Side-chain choices in a minibinder against an Acinetobacter Lrp/AsnC regulator

The target is an Lrp/AsnC family transcriptional regulator from Acinetobacter, or possibly one domain of it. Its site combines a helical surface with a neighboring β-strand.

Target sequence: MQSKDLDAFDLKILKLVQNNSKISQEDIGKYVNLSTAAVNRRLKKLHDIGAIESYITVINPNFLSYTITIITTVKVINEQIELLENLRHKFANCKQVQQSYYVTGEWDFVLIILVKSMEEYTELADELFFKDKNISKFQSLIAMKKDKISLLTPIDI

Starting binder, 84 residues: GEEIEVVVEEEDEAEEKISEAVREAKERLRRNPGKPVTLNISMPATKKTLGAVLSKSYGYTGTFEKNPESDFFEAQIIMVRDVQ

The binder's second helix lies against the target's helical residues 118 to 130, and its third strand pairs with the target backbone from Ser136 to Ser140. Each trial mutates one binder residue and is compared with the working design, the best sequence so far. All structures and effects on binding are computed estimates, untested by experiment.

The first trial makes p.Ala45Met in a loop, where alanine rests against the target's Phe130. The mutation is predicted to stabilize the complex and is kept. Methionine retains that contact, and the binder's Leu50 now reaches the target's Thr122. A longer nonpolar side chain probably covers the aromatic ring more fully.

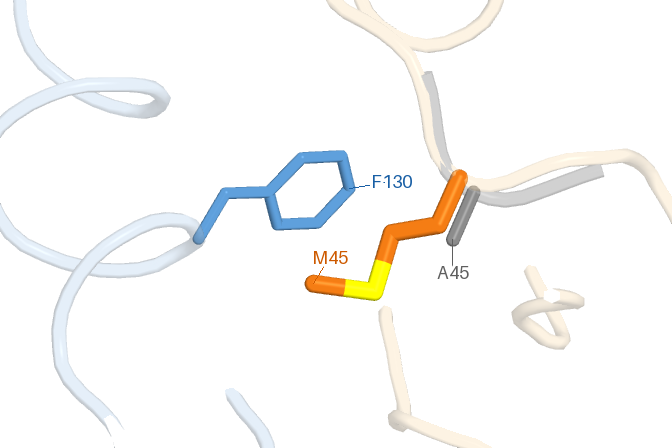
The p.Ala45Met mutation beside target Phe130, with the old side chain gray, the new one orange and the target blue. In every panel, a dashed line is a polar contact in that particular model; a bond that most other predictions lack is treated as absent in the text.

In the second helix, p.Ser57Asp replaces a serine that only grazes the target's Ile142. The variant is far less likely to bind, by the model, and is discarded. No reliable binding arrangement emerges, so the cause is uncertain, but a charge may be costly beside this hydrophobic patch.

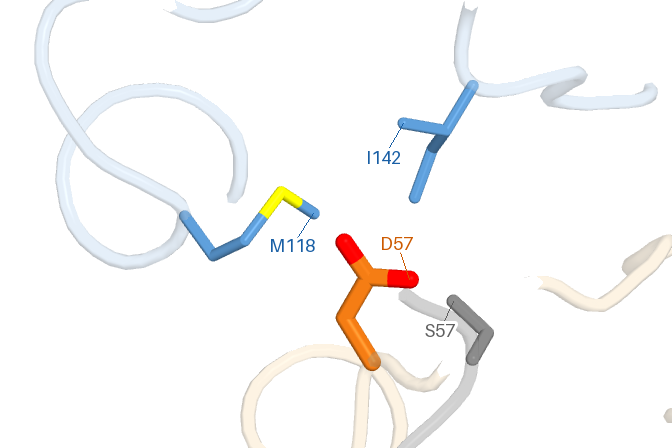
Position 57 in p.Ser57Asp, with target Met118 and Ile142.

The next trial, p.Lys66Gly, concerns the third strand. Lysine hydrogen bonds to the target backbone at Phe129, Phe130, Asp132 and Ile135, lies against Phe130 and Ile135, and pairs through its own backbone with Ser136. Glycine is predicted to be severely damaging, so lysine stays. The complex cannot be modeled with confidence; presumably glycine both removes the side-chain contacts and loosens the strand.

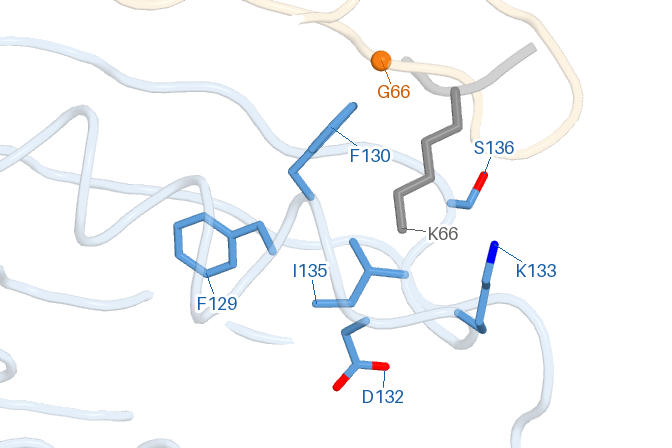
The p.Lys66Gly mutation near target Phe129, Phe130, Asp132, Ile135 and Ser136.

The same lysine, with its hydrogen bonds and nonpolar contacts, is replaced in p.Lys66Met. This is expected to help, and it joins the working design. Methionine keeps the backbone pairing and nestles among the target's Phe129, Phe130, Ile135, Lys137 and Phe138, while the binder's Pro68 gains contact with the target's Ile77. Filling this largely hydrophobic recess apparently outweighs the lost hydrogen bonds.

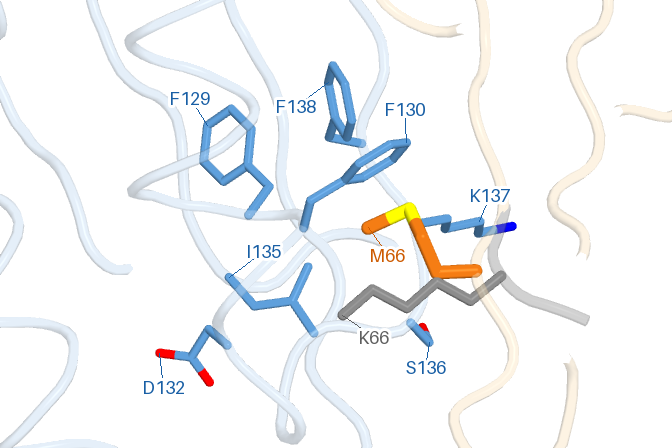
The p.Lys66Met mutation among target Phe129, Phe130, Ile135, Lys137 and Phe138.

On the same strand, p.Phe64Leu alters a residue that meets the target's Phe138 through both its side chain and a backbone hydrogen bond. Leucine is predicted to destabilize the complex greatly and is rejected. The model finds no dependable placement for the binder, which suggests that a smaller, branched group cannot replace the flat ring.

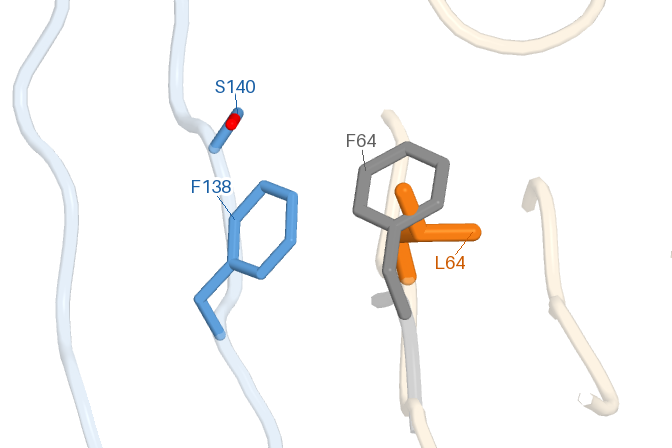
The p.Phe64Leu variant overlaid on the earlier design's pose, with target Phe138 and Ser140.

In the fourth strand, p.Phe73Leu changes a ring that lies against the target's Phe130. The prediction is strongly deleterious, and phenylalanine remains. Leucine still touches Phe130, and the binder's Leu54 even gains the target's Met118, so the contacts do not explain the loss. Aromatic packing or support for the binder's own core may matter.

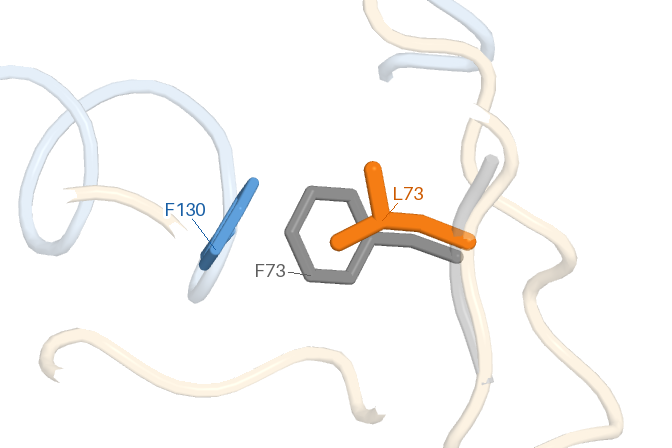
The p.Phe73Leu mutation beside target Phe130.

With p.Gly62Ser, a side chain appears at a third-strand position whose backbone hydrogen bonds to the target's Ser140. Serine is predicted to be advantageous and is carried forward. The bond persists, and the binder's Thr63 and Phe64 gain packing against the target's Gln139 and Phe130, respectively. Being less flexible than glycine, serine may steady the strand while adding little bulk.

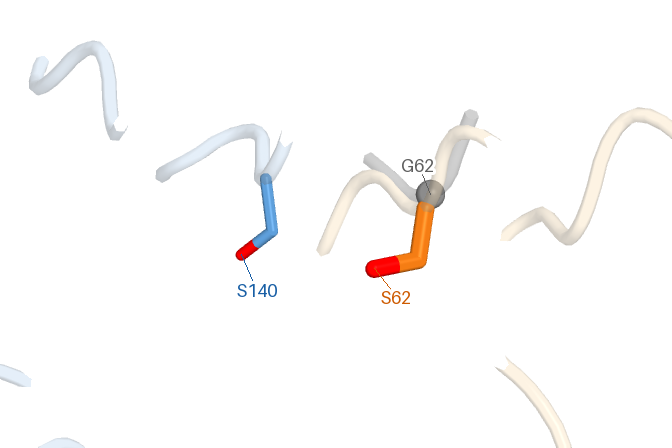
The p.Gly62Ser mutation opposite target Ser140.

Further along this strand, p.Glu65Asp shortens an acidic side chain that rests on the target's Lys137. The change is predicted to be neutral, and the working design keeps glutamate. Aspartate also touches Lys137, although the binder's Met66 no longer does. Either length of acid seems to suit this positively charged neighbor.

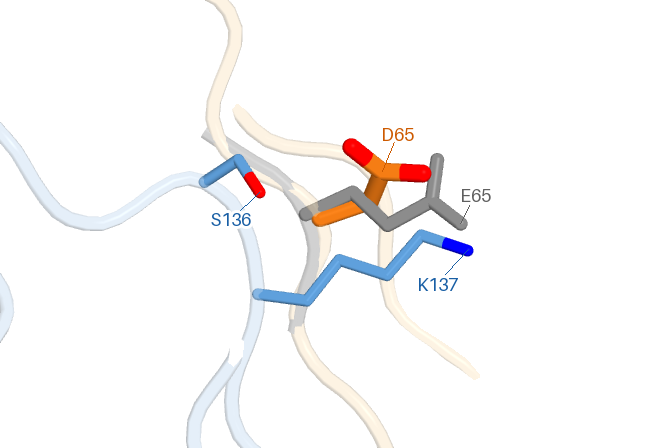
The p.Glu65Asp mutation with target Ser136 and Lys137.

Position 62 is revisited in p.Ser62Met, where serine pairs through its backbone with the target's Ser140. Methionine is expected to hurt, so serine stays. The pairing survives and methionine reaches the target's Ile142. Elsewhere, the binder's Leu54 gains the target's Met118, but its Phe64 loses the target's Phe130. The extra bulk may shift the strand, offsetting the added contacts.

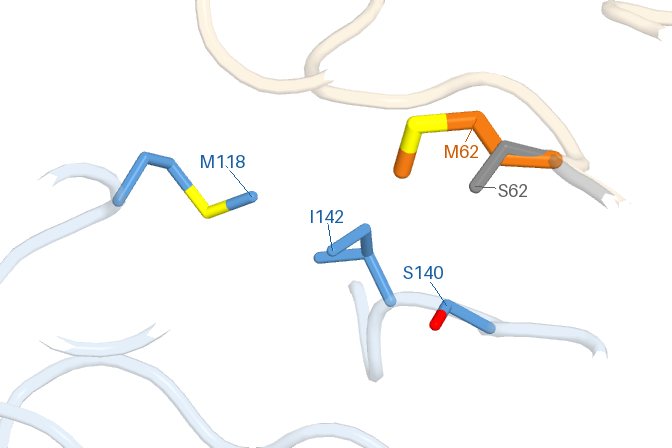
The p.Ser62Met mutation near target Met118, Ser140 and Ile142.

In the loop after the second helix, p.Tyr58Trp enlarges a ring that now touches the target's Ile68, Met118 and Ile142. By the model, this variant is less likely to bind, and it is set aside. Tryptophan keeps Met118 and Ile142 but trades Ile68 for Met144. The larger ring probably fits this hydrophobic patch less closely.

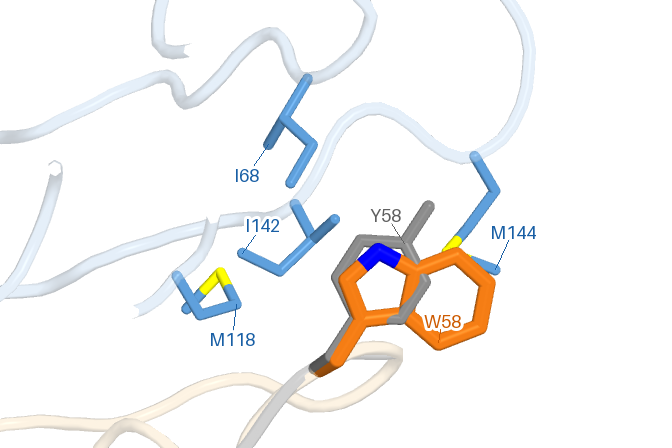
The p.Tyr58Trp mutation with target Ile68, Met118, Ile142 and Met144.

Within that helix, p.Leu54Val trims a side chain lying against the target's Tyr121 and Thr122. Valine is predicted to be tolerated, without a clear gain, so leucine is retained. It keeps both contacts and adds the target's Met118, while the binder's Phe64 loses the target's Phe130. These small shifts may cancel.

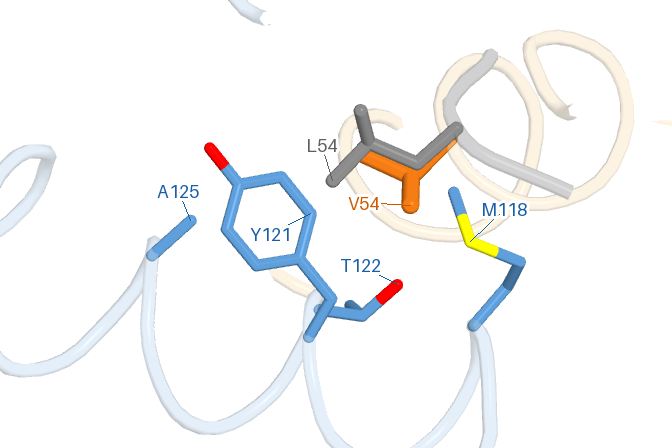
The p.Leu54Val mutation facing target Met118, Tyr121, Thr122 and Ala125.

Another trial, p.Tyr60Asp, replaces a loop tyrosine that just brushes the target's Ser140 and Ile142. It is expected to hurt badly and is dropped. Aspartate only skims Ser140, and the binder's Tyr58 loses the target's Ile68. Such modest changes hardly account for the effect; tyrosine may brace the loop that positions Tyr58.

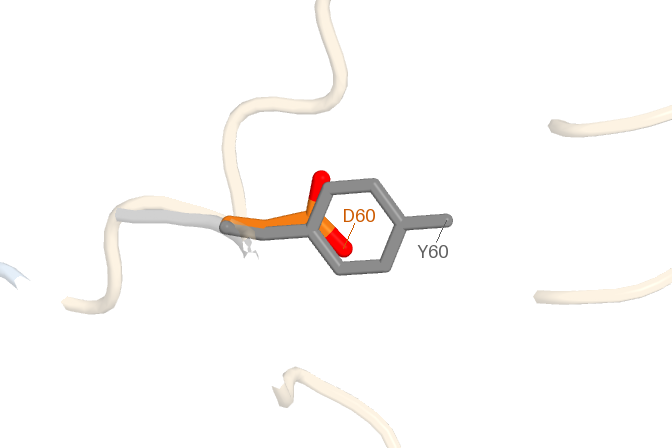
Binder position 60 in p.Tyr60Asp, with no target residue close enough to be drawn.

In the second helix, p.Leu50Gln puts a polar amide where leucine touches the target's Thr122, Ala125, Asp126 and Phe130. Glutamine is predicted to destabilize the complex and is not adopted. It retains only Phe130. The binder's Lys47 also loses packing against the target's Glu123 and Asp126, as does its Met66 against Phe129. A nonpolar group here probably seats the helix and its neighbors.

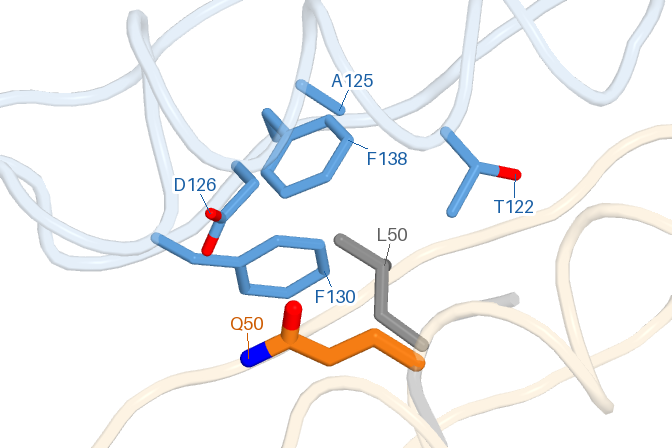
The p.Leu50Gln mutation with target Thr122, Ala125, Asp126, Phe130 and Phe138.

The mutation p.Met66Ala shortens the side chain that contacts the target's Phe129, Phe130, Ile135, Lys137 and Phe138. Alanine is predicted to be deleterious, leaving methionine in place. Only the backbone bond to the target's Ser136 survives here, and the binder's Lys47 and Pro68 lose packing against the target's Glu123 and Ile77, respectively. Together with the glycine result, this suggests the recess needs a long side chain.

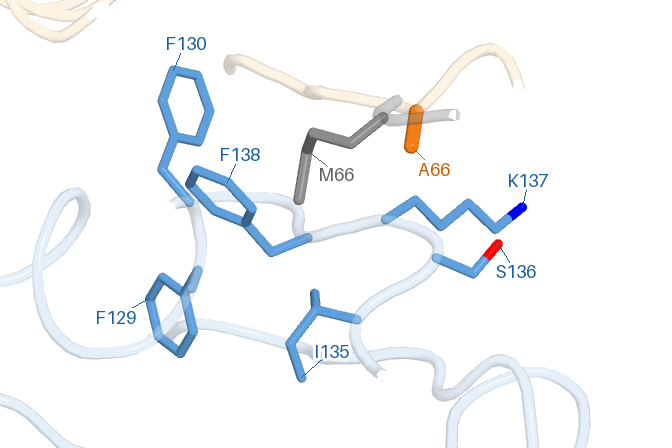
The p.Met66Ala mutation near target Phe129, Phe130, Ile135, Lys137 and Phe138.

In p.Phe64Asp, an acid replaces the ring that now touches the target's Phe130 and Phe138, at a position backbone-paired with Phe138. The model makes this variant much less likely to bind, and it is rejected. No trustworthy complex is obtained. Burying a charge is probably costly, but uncharged leucine also fares poorly, pointing to a need for the ring itself.

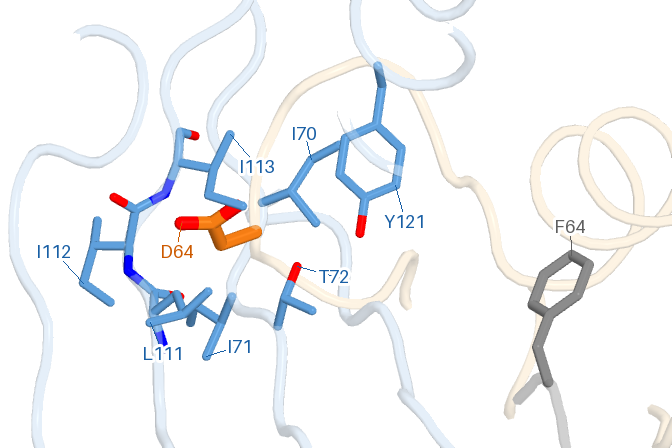
The p.Phe64Asp variant overlaid on the earlier design's pose, with target Ile70, Ile71, Thr72, Leu111, Ile112, Ile113 and Tyr121.

The best design overall carries p.Ala45Met, p.Gly62Ser and p.Lys66Met. Its interface is modeled with confidence, and it is predicted to be far more likely to bind than the starting design.

Final binder: GEEIEVVVEEEDEAEEKISEAVREAKERLRRNPGKPVTLNISMPMTKKTLGAVLSKSYGYTSTFEMNPESDFFEAQIIMVRDVQ

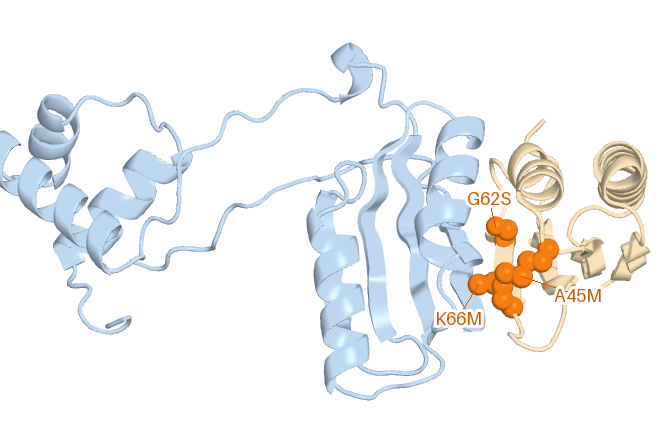
The whole final complex, with the target pale blue, the binder pale orange and side chains differing from the start as orange spheres.

For this target, the predictions favor a binder that pairs a strand with Ser136, Phe138 and Ser140 and surrounds Phe130 with hydrophobic side chains. On the binder, that means methionine at 45 and 66, leucine at 50 and phenylalanine at 64 and 73. Position 62 does best with a small serine, and tyrosine is preferred at 58, facing the target's Ile68, Met118 and Ile142, and at neighboring 60. Position 54 accepts leucine or valine, and 65 accepts either acid. The binder's Lys47 salt bridge to the target's Glu123 and its Thr63 hydrogen bond to the target's Gln139 appear in both the starting and final models, though neither is tested directly.

The predictions disfavor aspartate at binder positions 57, 60 and 64, a polar amide at 50, leucine in place of either phenylalanine, very small residues at 66, and oversized ones at 58 or 62.